The binder covers a surface of PaaY, from Thermaceae, where loops rich in aromatic residues and prolines lie between strands on one side and a helix on the other.

Target sequence: MAVYRLDEHTPRIHPTAFVAPNAVVVGQAEIAENASVWFGAVVPPGMEIPDGMLAIGIPAKVRGPVEPPRNAEHYVALSRRYLAHLAPIAPLGRYQLTLRGQDALNPFSDLHLQLKRSEAEALTALRSVAEGRAADISTEMLQTLLREGLIRAV

Starting minibinder: SSEDEEENREIYNEALAGPLSFLRQLAEQNGWSEEKFQRNARFIRRKIAKAYRSTGGDIYKALNKMQPLMMALYALVQGEISREEYEEVARQV

Computed backbone of the complex, before any changes:
């Protein structure tokens, strides 16, 4: 589960909601009681997923009601146990480029040329952060950008 | 209607893509060979297809059936449940 704050806005996720481990929820999104965010879905800022509804895709769309499985108590208990033991998949919060990160996007800087040769994926990711799309970036890549001093949490 | 059929096909494709992407992520995190990934991917594809057929083409009911299996797979890979516990969940789907 990856949850991202956008500006001052943090997603509101009801405790009974299921959010898949590789889903991304961004900004002022709201995930209601007994709602489900399917595997691989990206819930954009401002989206509301109503009570008992299932959201799928990139960007996520409400696709229809979630019906309890035949052994609902068993699956709900299993899901709650996993949610209680899941670590955050991605850091909460928003990010901005440092001065070093801004320099990395200058196509004539030595840092840009170095990254282009050795870590081109980092440049793509850094541009996504600059454009306010940190939700498009893996947790591992966000941690790399933080470690290299190219972005900071705000 | 034909609009309903196209929407169901789109939902089915999205429903499949998410779990497979998750499975790829698990494979990378846990050092799976490509062969092990492909075996598990084929298994997931078969279970989604079976769930879809068993519900008479009701994708929403099929996805309900699949959620517990995907959570059990995650728990198995994290060491939280045994292979036997995972297989029991899989038999129910």

All structures and outcomes here are computed, and none has been confirmed by experiment.

Helix 1 of the binder runs past target R63, W38, F39 and N22, while helix 3 stretches from target L54 and E67 to F18 and P21.

## Step 1: L63Y/M71V

With L63Y/M71V, predicted binding is impaired relative to the starting design. Binder L63 sits against target W38 and L54, and M71 against target F18. The variant cannot be placed reliably, so crowding by tyrosine and lost reach with valine are only possibilities.

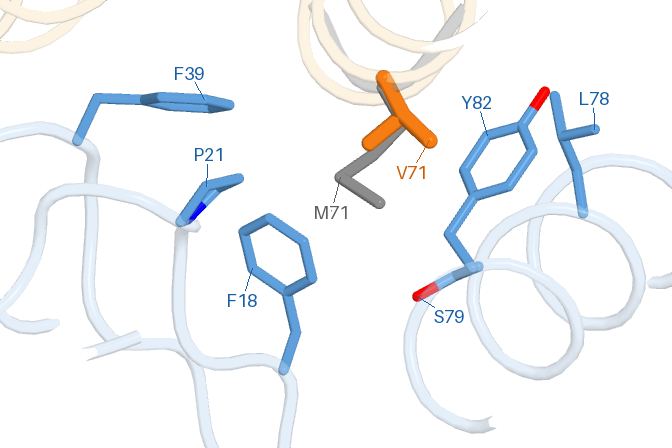
M71V laid onto the earlier pose near target F18, P21 and F39, with the old side chain gray, the new one orange and target residues blue. Throughout, dashed lines are the polar contacts of just the one model drawn; the text goes by what most predictions agree on, which may be fewer bonds.

## Step 2: G18R/L63W

Should G18R/L63W be made, recognition is expected to deteriorate sharply. Binder G18 hydrogen-bonds through its backbone to target N22, and both substitutions add bulk at the interface. Either might obstruct it, but no dependable pose emerges.

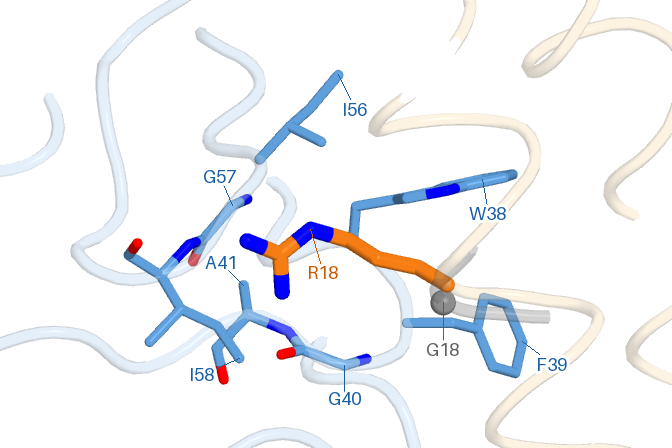
G18R laid onto the earlier pose near target W38, F39 and I56.

## Step 3: F22N/K61Y

Against the starting design, F22N/K61Y is predicted to bind far more weakly. Binder F22 rests on target P21, N22 and F39, whereas K61 has no lasting contact. Losing the ring is the likelier cause, though the variant's position is unresolved.

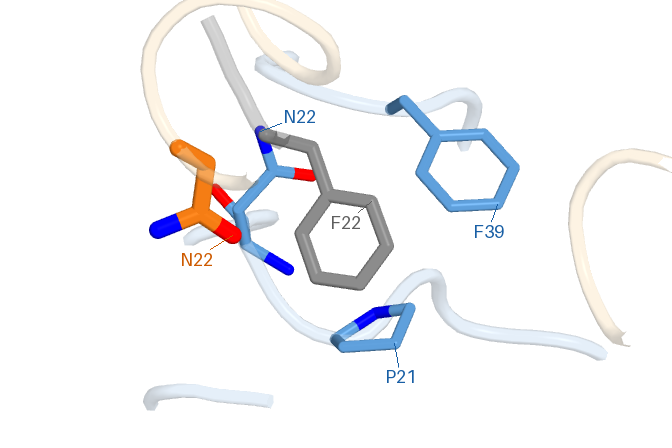
F22N laid onto the earlier pose beside target P21, N22 and F39.

## Step 4: N64A/Y74F

N64A/Y74F likely ranks alongside the starting design, which remains the current lead. Alanine gives up the hydrogen bond to the backbone of target E67 and only grazes that loop. As the binder shifts, F74 keeps target P21 and adds L78 and Y82, so loss and gain may cancel.

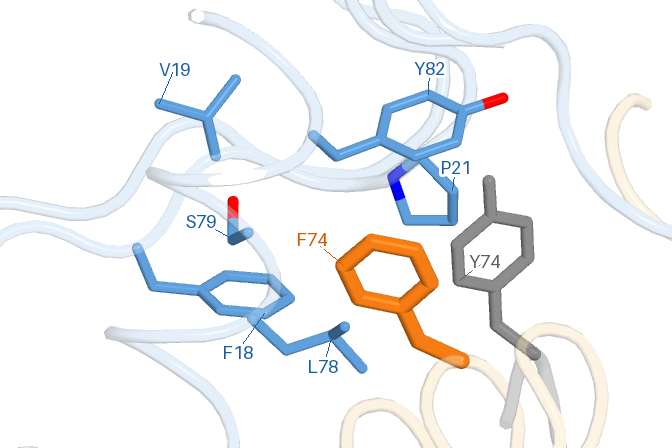
Y74F near target P21, L78 and Y82, with the old binder laid onto the new pose.

## Step 5: E14Q/N64I/M70R

The E14Q/N64I/M70R variant probably binds much worse. It removes the charge that pairs with target R63, replaces the side chain bonding to target E67, and puts a charge where methionine lay on target F39. Without a trustworthy pose, these cannot be separated.

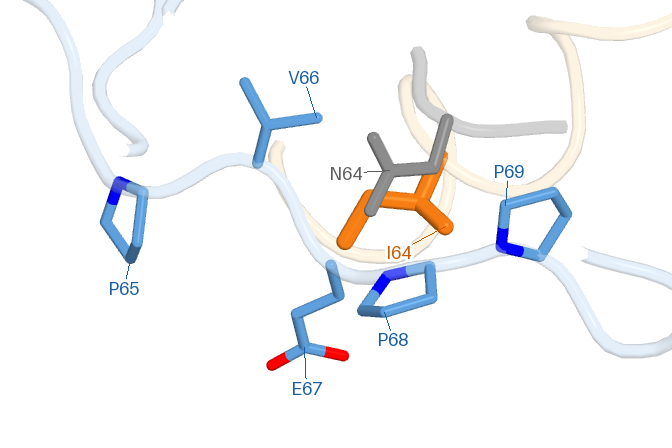
N64I laid onto the earlier pose beside target V66, E67 and P68.

## Step 6: Q67R/P68K

Q67R/P68K enhances predicted binding and becomes the current lead. Binder Q67 offered a hydrogen bond to target S36. In a shifted pose, arginine keeps it, lies against target F18, W38 and P69, bonds to the E67 backbone and forms a salt bridge with E73. Its long stem and charged tip suit this mixed aromatic and acidic patch.

Binder K68 loses proline's contact with target Y75, while binder Y60, M66 and M71 gain packing. Arginine looks responsible, but is not tested alone.

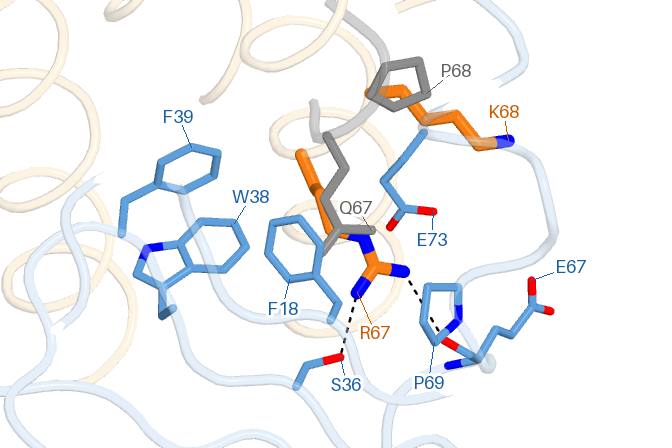
Q67R/P68K with target F18, S36, W38, E67, P69 and E73.

## Step 7: L63M/M70A/A75L

Should L63M/M70A/A75L be made, modelled recognition falls steeply. Binder M63 reaches target L54 as well as W38, A70 still meets F39, and L75 merely brushes the target. The pose moves: binder M71 gains target Y82, but Y60 loses its bond to the R63 backbone. Thinner cover over F39 may matter, though the contacts hardly explain so large a drop.

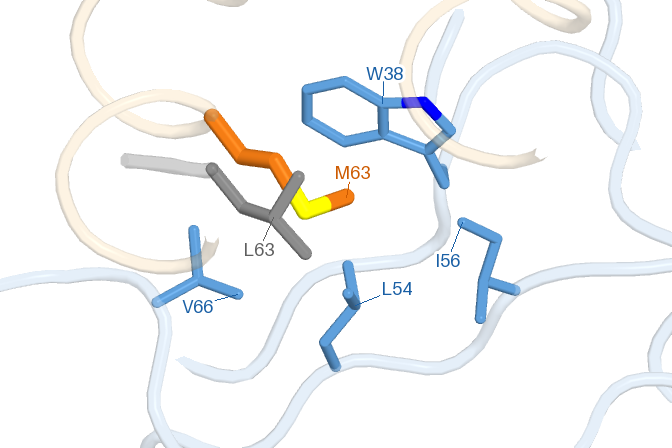
L63M beside target W38, L54 and I56.

## Step 8: F22Q/Y60A/I81V

Compared with the current lead, F22Q/Y60A/I81V is predicted to bind more weakly. Binder Q22 keeps phenylalanine's neighbours, and V81 loses only a glancing contact. Binder Y60 spanned target L54, R63, G64 and V66 and bonded to the R63 backbone; in the altered pose, alanine retains just V66. That lost coverage is a plausible cause.

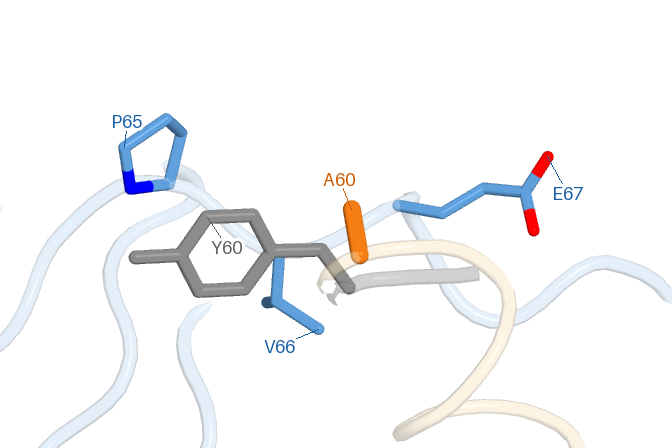
Y60A near target P65, V66 and E67, with the old binder laid onto the new pose.

## Step 9: P19M/L63A

P19M/L63A likely ranks above the current lead, and replaces it. The partners are unchanged: target W38 and F39 for binder residue 19, and W38 for residue 63. The pose shifts, however. Flexible methionine may fit the rings better, and alanine may let helix 3 settle, consistent with the setbacks involving larger residues there. The contacts alone do not decide.

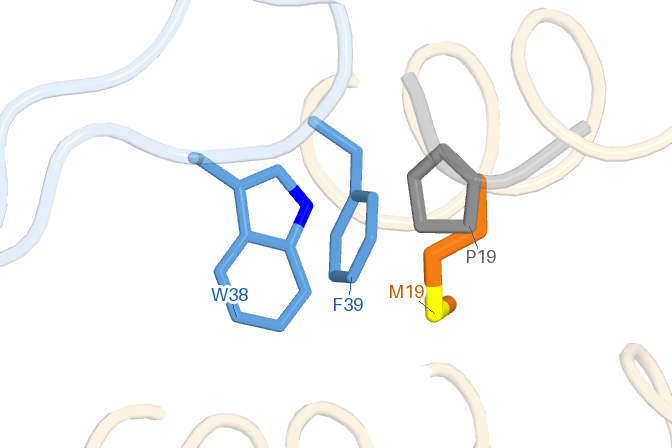
P19M beside target W38 and F39, with the old binder laid onto the new pose.

## Step 10: S21D/Y60I/Q78D

The S21D/Y60I/Q78D variant probably binds about equally well and is not kept. Binder D21 turns a faint contact with target N22 into a hydrogen bond, and D78 stays clear. Binder I60 holds target L54 and R63 but loses G64, V66 and the backbone bond. With the shift, binder N64 picks up V66 and E14 leaves I56. A sizeable hydrophobic residue may preserve enough of tyrosine's role.

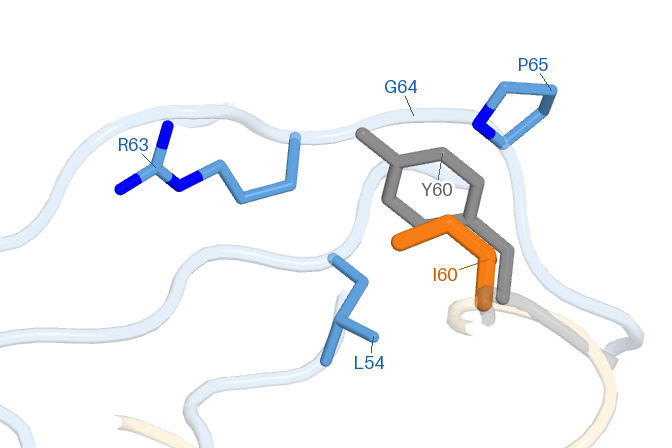
Y60I near target L54, R63 and G64, with the old binder laid onto the new pose.

## Step 11: I11L/N64S/A75Q

I11L/N64S/A75Q strengthens predicted binding and is carried forward. Binder L11 adds target I56 to isoleucine's contact with R63. Binder S64 hydrogen-bonds to the target E67 backbone, which asparagine was by now only resting against, and Q75 skims target A72 and V76.

The binder moves, and its R67 gains a bond to the target P68 backbone. These gains apparently outweigh losing the binder's E10 salt bridge and Y60 backbone bond, both to target R63.

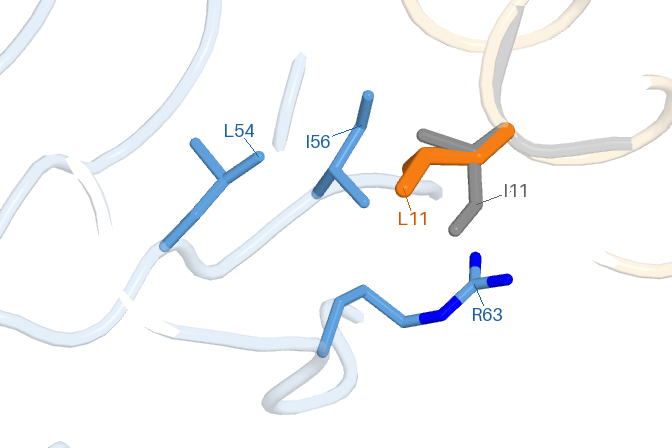
I11L near target L54, I56 and R63, with the old binder laid onto the new pose.

## Step 12: E7N/E14R/L26K

Should E7N/E14R/L26K be made, recognition is expected to worsen greatly. Binder E7 is peripheral and L26 has no stable contact, but E14 lies on target I56 and pairs with R63. Reversing that charge suggests repulsion, although no reliable pose confirms it.

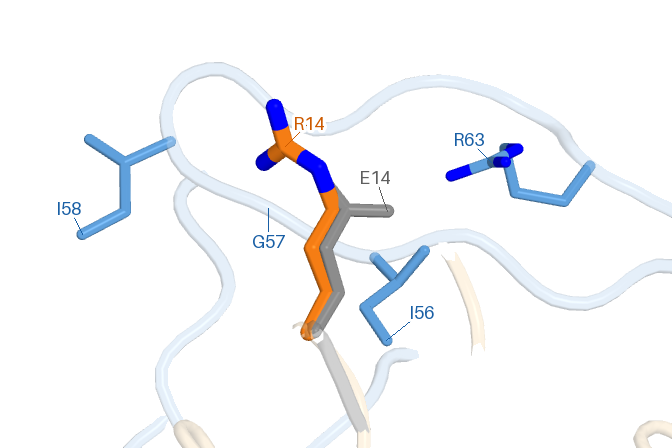
E14R laid onto the earlier pose near target I56 and R63.

## Step 13: S64E/M70R

Beside the current lead, S64E/M70R is predicted to bind far more weakly. Glutamate replaces the small donor next to acidic target E67, and arginine again displaces methionine from target F39. Both look ill matched, but the variant finds no convincing placement.

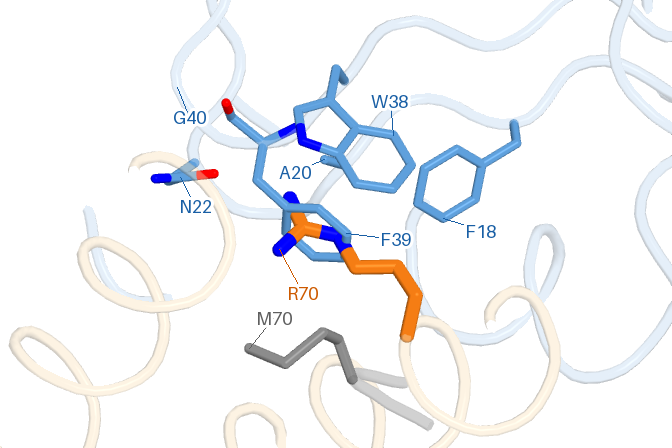
M70R laid onto the earlier pose near target F18, W38 and F39.

## Step 14: S21N/Q29E/Y60A

S21N/Q29E/Y60A likely ranks below the current lead. Binder N21 and the G18 backbone gain hydrogen bonds to target N22, M66 gains W38, and E29 stays away. Yet alanine keeps only target G64 from tyrosine's footprint on L54 and R63 through V66, and binder E14 loses I56. As in step 8, truncating Y60 seems costly.

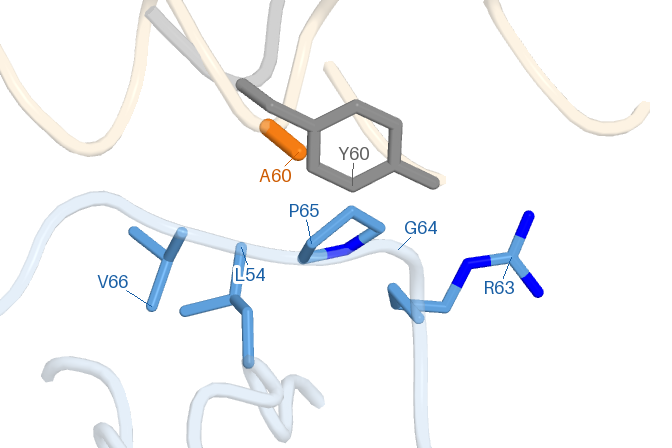
Y60A with target L54, R63, G64, P65 and V66.

## Step 15: L11K/Q25H

The L11K/Q25H variant probably binds much worse. Binder K11 loses target I56 and brings positive charge beside R63, while H25 drops a marginal contact with target N22. In the shifted pose binder E14 also leaves I56. Binder E10 and Y60 recover their bonds to R63, which apparently cannot compensate.

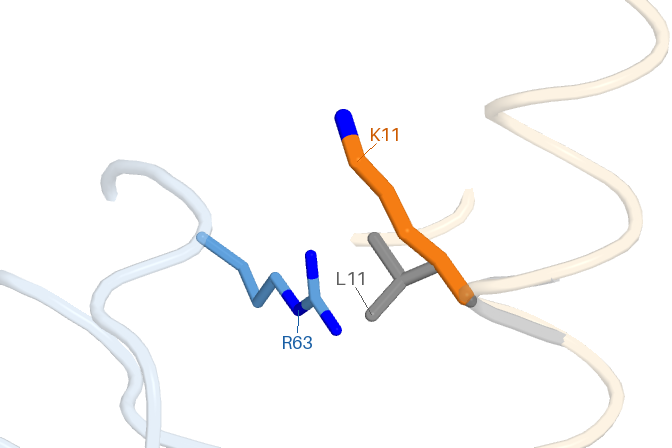
L11K beside target R63, with the old binder laid onto the new pose.

## The resulting design

The best design is that of step 11, carrying I11L/P19M/L63A/N64S/Q67R/P68K/A75Q. It is predicted to bind far better than the start, with a confidently modelled interface.

Final sequence: SSEDEEENRELYNEALAGMLSFLRQLAEQNGWSEEKFQRNARFIRRKIAKAYRSTGGDIYKAASKMRKLMMALYQLVQGEISREEYEEVARQV

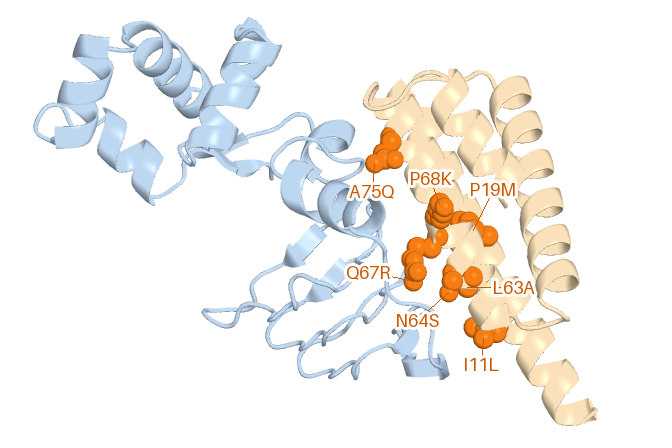
The final complex, with the target pale blue, the binder pale orange and side chains that differ from the start as orange spheres.

## What this target wants

Since substitutions always come in groups, individual preferences are inferences. The predictions favor hydrophobic cover over target W38, F39, F18 and P21, supplied by binder A15, M19, F22, M70, M71 and an aromatic residue at 74. Around target L54, I56 and R63, they favor binder leucine at 11, glutamate at 14 and a substantial side chain at 60, tyrosine or perhaps isoleucine.

On helix 3 they favor alanine at 63, a small hydrogen-bond donor at 64, and arginine at 67 to link target S36, the E67 and P68 backbone, and E73. Binder E80 adds a salt bridge to target R80.

They disfavor positive charge at binder 11, 14 or 70, bulk at 18 or 63, polar replacements at 22, isoleucine or glutamate at 64, and alanine at 60 or 70.